The target was the bacterial protein annotated as "Plasmid stabilization system".

Target sequence: MKYQVKPIKPRLSEYLNRYNLFEKWEKAKNFLANDLSHPSLNFEKIILKSTVFYSFRIDKKYRGICVLNKGRMEIILFTNHYK

Starting minibinder: MSEIELEEILMEMIAVLLRVAKKHRKESDEESEINKELSLLIEKALEILEAGGFSDELKDFAKNLRKFFKNNPELKKELKAFEKIIKKLKKVLQ

Computed backbone of the complex, before any changes:
Amino acid sequence: MKYQVKPIKPRLSEYLNRYNLFEKWEKAKNFLANDLSHPSLNFEKIILKSTVFYSFRIDKKYRGICVLNKGRMEIILFTNHYK
Amino acid sequence: MSEIELEEILMEMIAVLLRVAKKHRKESDEESEINKELSLLIEKALEILEAGGFSDELKDFAKNLRKFFKNNPELKKELKAFEKIIKKLKKVLQ
Repeated sequence: MKYQVKPIKPRLSEYLNRYNLFEKWEKAKNFLANDLSHPSLNFEKIILKSTVFYSFRIDKKYRGICVLNKGRMEIILFTNHYK
Repeated sequence: MSEIELEEILMEMIAVLLRVAKKHRKESDEESEINKELSLLIEKALEILEAGGFSDELKDFAKNLRKFFKNNPELKKELKAFEKIIKKLKKVLQ
């Protein structure tokens, strides 16, 4: 299964820079585009009524949240408050 | 006060709501009233985030969040997390 990861919005780039997560994000993005089952990603589904969200690990402390639509993946936010 | 701090606070709120949704889905039926309210809250939070966090609706949203947790006392741990976030929000809005 292959997904095009949409460019992240500026506020998310600023978040990655603030917490020094750019290199870890690039690694996670490569897994998101090529291998959603990679163990380090811990890709998990979150179902709400009519909307499906997914969480994935960036490192041991940070996760990303995304949605999937027609083969495209949009990153909604990054957080260290998901656990 | 920068919009970056406000946007991060909103992302923290959304993340906690999604954690509740994940936990509740595993423990109860998919059509619960909690899932309906969570969906509406998360959609509103995303709308406010897309507007840059400076929406007129932010105070009403925070009020609705507190009401949601008051009406669902089994979510006391998550309420604790939200109270910390609300503290940060109060500092930003001063």

Every structure and effect described here came from computational prediction, and none was measured.

The first trial made the mutations p.Glu8Met/p.Arg19Ile in the binder's helix 1. Glu8 had contacted target Tyr15, Arg18 and Tyr19, while Arg19 had hydrogen-bonded to the target's His81 backbone. The pair was computed to be neutral, so the starting design remained the running best. Both new side chains made only nonpolar contacts, which, with a new salt bridge from binder Glu5 to target Arg18, perhaps offset the lost polar bonds.

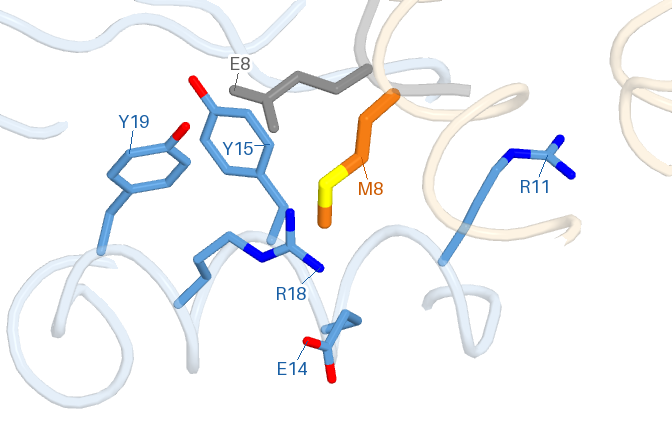
The p.Glu8Met site with target Tyr15, Arg18 and Tyr19 (old side chain gray, new orange, target residues blue). Throughout, dashed lines are the polar contacts of just the one model drawn; the text goes by what most predictions agree on, which may be fewer bonds.

Trial 2, p.Glu7Trp/p.Arg19Lys, changed that arginine again, along with a helix 1 glutamate resting against target Arg11. The computed effect was negligible, and neither was kept. The binder adopted a different pose, with Trp7 against target Leu77, His81 and Tyr82, so this said little about the original site.

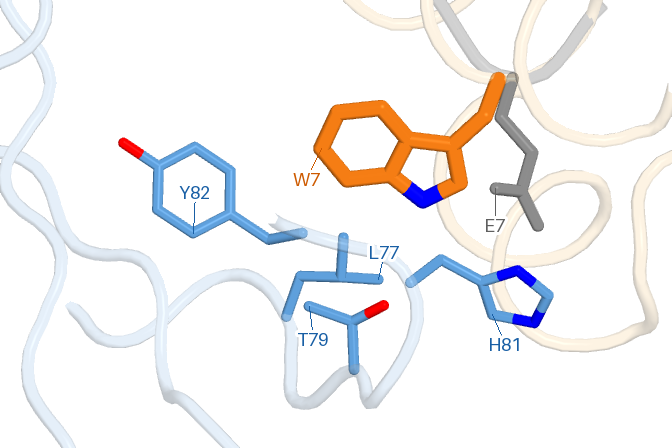
The p.Glu7Trp site with target Leu77, His81 and Tyr82, the old binder overlaid on the new pose.

In trial 3, p.Ala21Lys/p.Lys88Tyr replaced a helix 1 alanine touching target Leu48 and a helix 4 lysine grazing target His81. This was computed to be strongly unfavorable. The binder could not be placed reliably, possibly because a long, charged side chain suited the nonpolar Leu48 surface poorly.

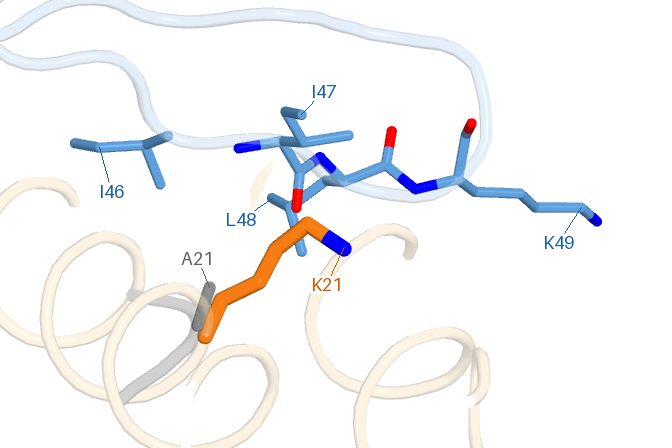
The p.Ala21Lys site with target Ile46 and Leu48, the variant overlaid on the earlier pose.

Trial 4 introduced p.Met11Phe/p.Leu49Arg. Met11, in helix 1, had lain against target Tyr15 and Leu77, and Leu49, in helix 2, against target Arg11. The computed result was highly unfavorable. Phe11 retained only Leu77, Arg49 approached target Lys9, and binder Glu8 lost target Tyr19. Poor ring fit and charge repulsion were both plausible causes.

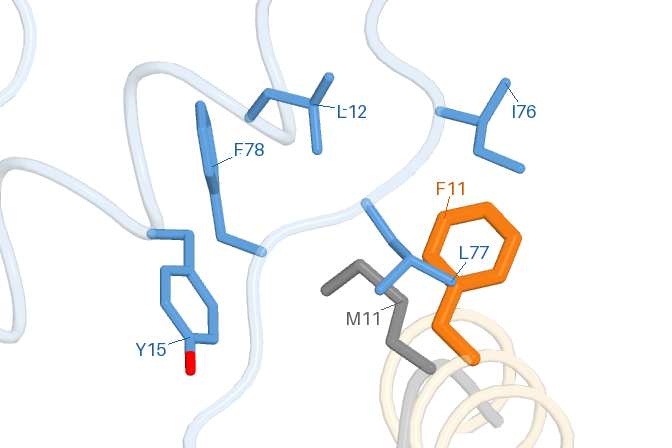
The p.Met11Phe site with target Tyr15 and Leu77.

Trial 5, p.Arg25Lys/p.Glu43Ala, altered a loop arginine lying on target Ile47 and a helix 2 glutamate brushing target Thr51. It was computed to be neutral and was set aside. Neither replacement held a lasting contact, suggesting that these peripheral interactions mattered little.

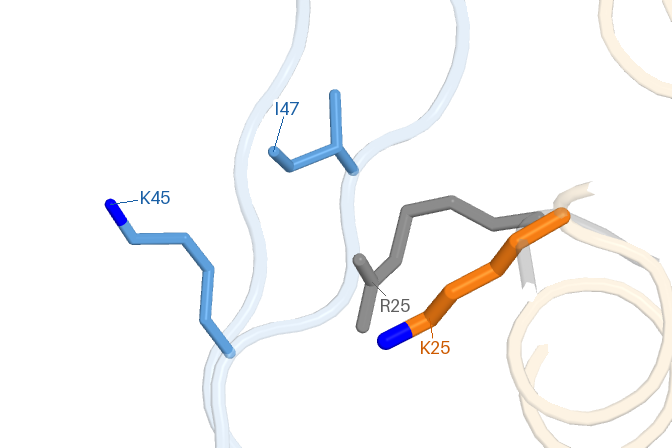
The p.Arg25Lys site with target Lys45 and Ile47.

Trial 6 shortened three helix 1 residues through p.Glu8Asp/p.Glu12Asn/p.Ala15Gly. Glu8 had bonded to target Arg18 and Tyr19, Glu12 to target His81, and Ala15 had rested on target Thr79. The combination was computed to be favorable and became the running best. Asp8 preserved the salt bridge and hydrogen bond, while Asn12, whose amide can both donate and accept hydrogen bonds, engaged Thr79 as well as His81. Gly15 made only faint contacts. The shorter residues may have seated the helix better, although none was tested alone.

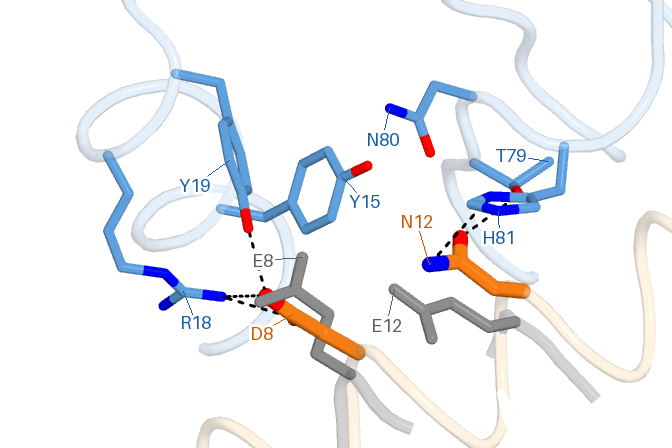
The p.Glu8Asp/p.Glu12Asn sites with target Arg18, Tyr19, Thr79 and His81.

Trial 7 applied p.Gly15Ser/p.Val16Thr/p.Arg25Thr to that glycine, a neighboring valine against target His81, and the loop arginine skimming target Ile47. The outcome was computed to be unfavorable. Ser15 and Thr16 both hydrogen-bonded to the His81 backbone, and Ser15 also to Thr79, but Thr25 had no stable partner and binder Leu18 lost target Tyr82. The new bonds may not have repaid the cost of removing water from the hydroxyls.

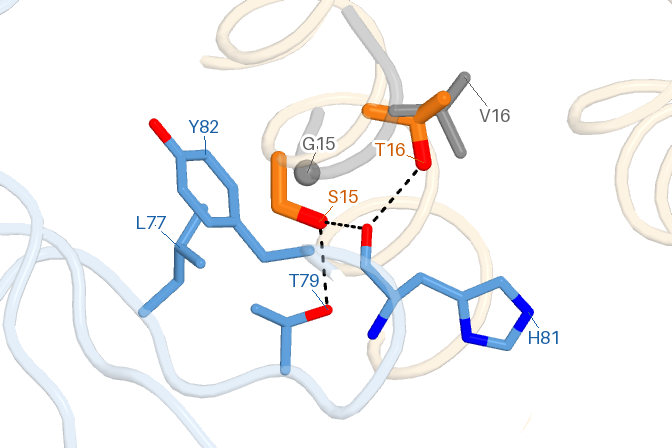
The p.Gly15Ser/p.Val16Thr sites with target Thr79, His81 and Tyr82.

In trial 8, p.Glu7Lys/p.Ile85Asp reversed a charge at the fringe of target Arg11 and replaced a helix 4 isoleucine touching target His81. Little change was computed, and the running best stood. Both new residues merely grazed those partners, so the positions appeared tolerant.

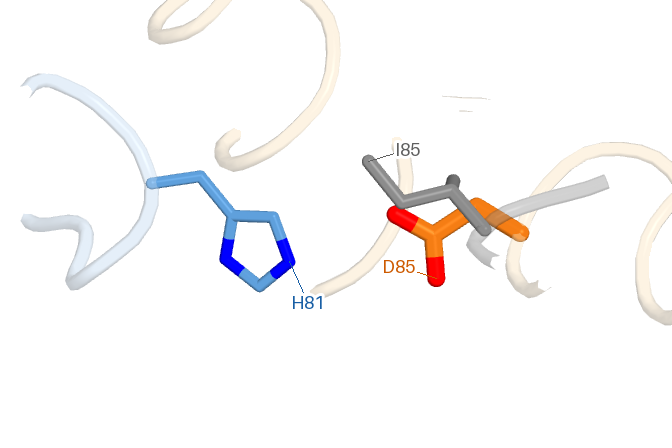
The p.Ile85Asp site with target His81.

Trial 9, p.Ile14Val/p.Leu18Val, trimmed two helix 1 residues. Ile14 had contacted target Leu77, and Leu18 had spanned target Ile46, Phe53, Ile65 and Tyr82. The pair was computed to be markedly unfavorable. Val14 still reached Leu77, but Val18 kept only Ile65, probably leaving this hydrophobic patch underfilled.

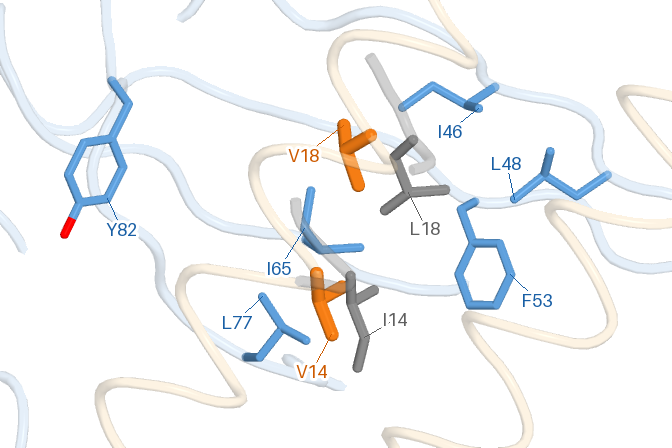
The p.Ile14Val/p.Leu18Val sites with target Ile46, Phe53, Ile65, Leu77 and Tyr82.

Trial 10, p.Asn12Leu/p.Glu43Asp, exchanged the asparagine bonded to target Thr79 and His81, plus a helix 2 residue without a steady partner. A large unfavorable effect was computed. Leu12 still touched His81 but could form no side-chain hydrogen bonds, the likelier cause since Asp43 stayed out of contact.

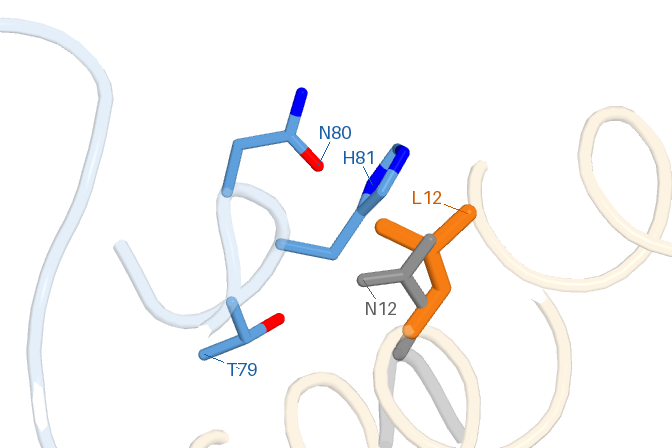
The p.Asn12Leu site with target Thr79 and His81.

Trial 11 combined p.Glu7Lys/p.Ser39Tyr/p.Glu50Met. Glu7 had skimmed target Arg11; in helix 2, Ser39 had met target Lys49 and Glu50 had lacked a persistent contact. The set was computed to be strongly unfavorable, and no dependable binding arrangement emerged. Because Lys7 had been tolerated earlier, suspicion fell on helix 2, perhaps on crowding by Tyr39.

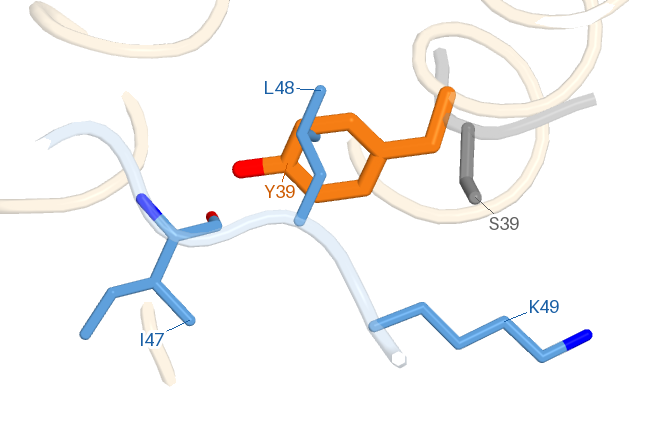
The p.Ser39Tyr site with target Leu48 and Lys49, the variant overlaid on the earlier pose.

In trial 12, p.Arg19Ser/p.Asn35Lys replaced the helix 1 arginine against target Tyr82 and a helix 2 asparagine brushing target Leu48. Computed to be favorable, both mutations entered the running best. Ser19 hydrogen-bonded to the target's Lys83 backbone, binder Val16 gained a backbone-to-backbone bond with target His81, and Lys35 lightly touched target Ile47. The small serine may have let the target loop approach more closely.

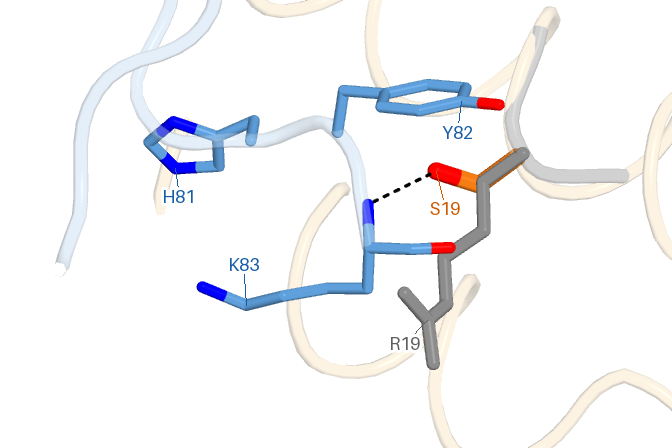
The p.Arg19Ser site with target His81, Tyr82 and Lys83.

Trial 13, p.Met1Ser/p.Ala81Asp, changed the binder's non-contacting first residue and a helix 4 alanine just within reach of target His81. This was computed to be favorable and was carried forward. Asp81 lay against the histidine and hydrogen-bonded to it, while binder Asn12 gave up its own bond there. With Ser1 still out of contact, pairing a carboxylate with the imidazole seemed the likelier benefit.

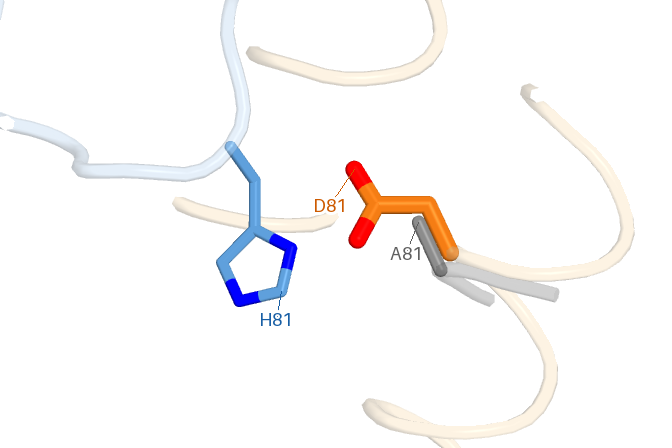
The binder's p.Ala81Asp site with target His81.

Trial 14 introduced p.Ala21Val/p.Lys22Leu/p.Lys35Met. In helix 1, Ala21 had grazed target Ile46 and Leu48, and Lys22 had formed a salt bridge with target Glu44; Lys35 had rested on Leu48. The computed effect was unfavorable. Val21 and Leu22 both met Ile46, but the salt bridge vanished, Met35 made only weak contacts, and binder Leu38 and Ile42 lost target Leu48 and Phe53, respectively. The added bulk may have displaced helix 2.

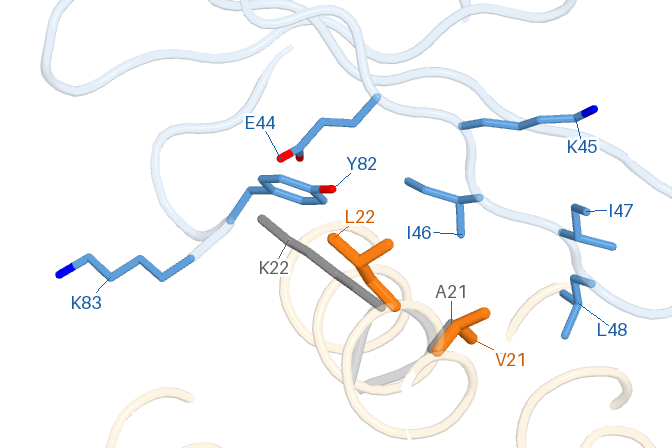
The p.Ala21Val/p.Lys22Leu sites with target Glu44, Ile46 and Leu48.

Trial 15, p.Met11Phe/p.Gly15Asp/p.Ala21Leu, enlarged the methionine against target Tyr15 and Leu77, the glycine near target Thr79, and the alanine near target Leu48. It was computed to be severely unfavorable. Asp15 bonded to Thr79, but the pose shifted, Phe11 lost Tyr15, Leu21 met target Tyr82, and binder Asp8 lost its hold on target Tyr15, Arg18 and Tyr19. The helix apparently could not accommodate so much extra volume.

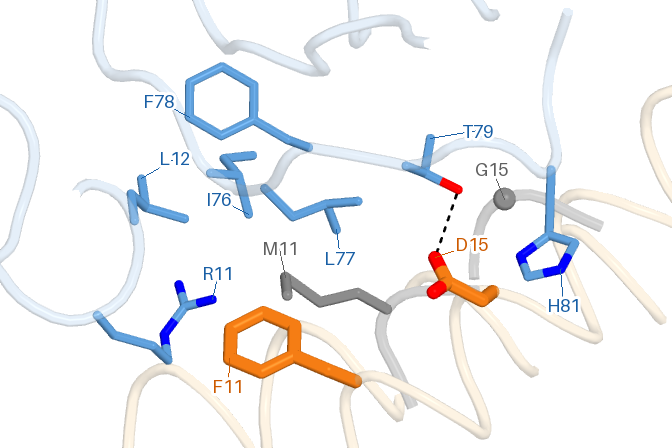
The p.Met11Phe/p.Gly15Asp sites with target Arg11, Leu77, Thr79 and His81.

Trial 16, p.Met11Ser/p.Leu18Ile/p.Ile42Leu, altered that methionine, the leucine on the hydrophobic patch, and a helix 2 isoleucine contacting target Leu48 and Phe53. The result was computed to be unfavorable. Ser11 offered only a backbone bond to target Thr79, Ile18 lost target Phe53 and Tyr82, and Leu42 also lost Phe53. Reduced nonpolar coverage was the probable cost.

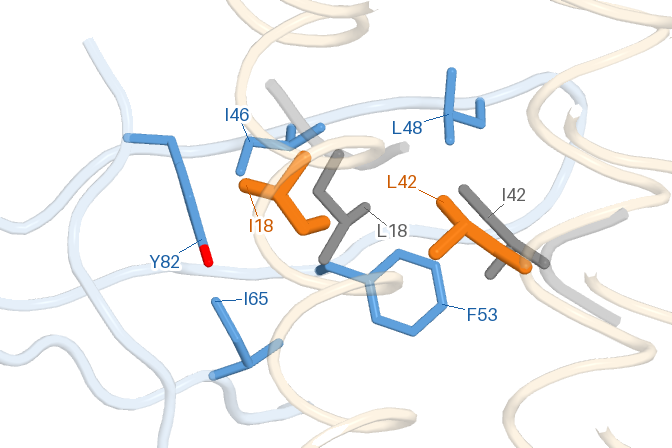
The p.Leu18Ile/p.Ile42Leu sites with target Ile46, Leu48, Phe53, Ile65 and Tyr82.

In trial 17, p.Ile4Tyr/p.Asn12Phe replaced helix 1 residues that had touched target Arg18 and bonded to target Thr79, respectively. The pair was computed to be strongly unfavorable. Tyr4 kept its contact, whereas Phe12 lay against target His81 without the Thr79 bond, and binder Glu7 lost a salt bridge to target Arg11. As with leucine, a nonpolar residue seemed ill-suited to position 12.

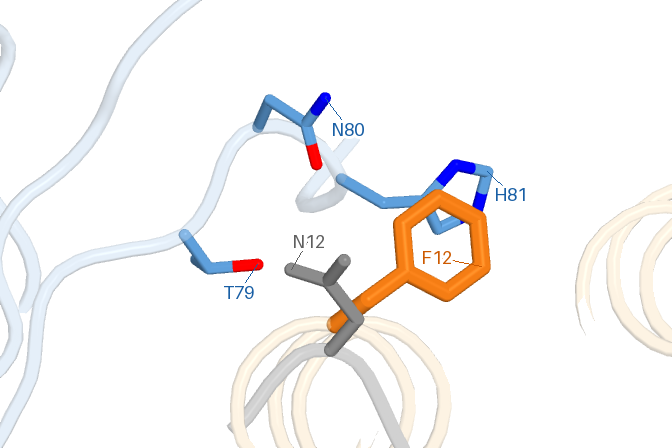
The p.Asn12Phe site with target Thr79 and His81.

The overall best design came from trial 13 and carried p.Met1Ser/p.Glu8Asp/p.Glu12Asn/p.Ala15Gly/p.Arg19Ser/p.Asn35Lys/p.Ala81Asp. It was computed to be far more favorable than the start, with a confidently predicted interface.

Final minibinder: SSEIELEDILMNMIGVLLSVAKKHRKESDEESEIKKELSLLIEKALEILEAGGFSDELKDFAKNLRKFFKNNPELKKELKDFEKIIKKLKKVLQ

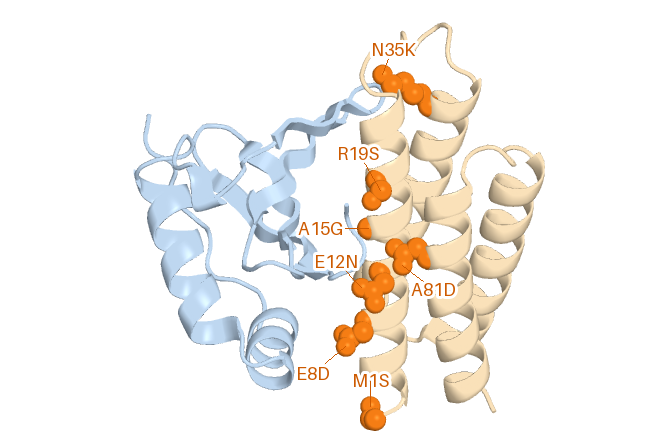
The final complex, with the target pale blue, the binder pale orange and side chains differing from the start as orange spheres.

For this target, the predictions favored a hydrophobic center flanked by compact polar residues, although grouped mutations left individual contributions uncertain. Binder Met11 and Ile14 covered target Leu77, Leu18 filled the target's Ile46, Phe53, Ile65 and Tyr82 patch, and Ile42 joined it at Leu48 and Phe53. Along the target's Thr79 to Lys83 stretch, the preferred binder residues were Asn12, Ser19 and Asp81 for hydrogen bonding, with glycine at position 15. An acidic residue at binder position 8 complemented target Arg18 and Tyr19, and binder Lys22 paired with target Glu44. The predictions argued against nonpolar residues at binder position 12, beta-branched residues at 18, phenylalanine or serine at 11, added bulk at 15, 21 or 39, and positive charge near target Lys9.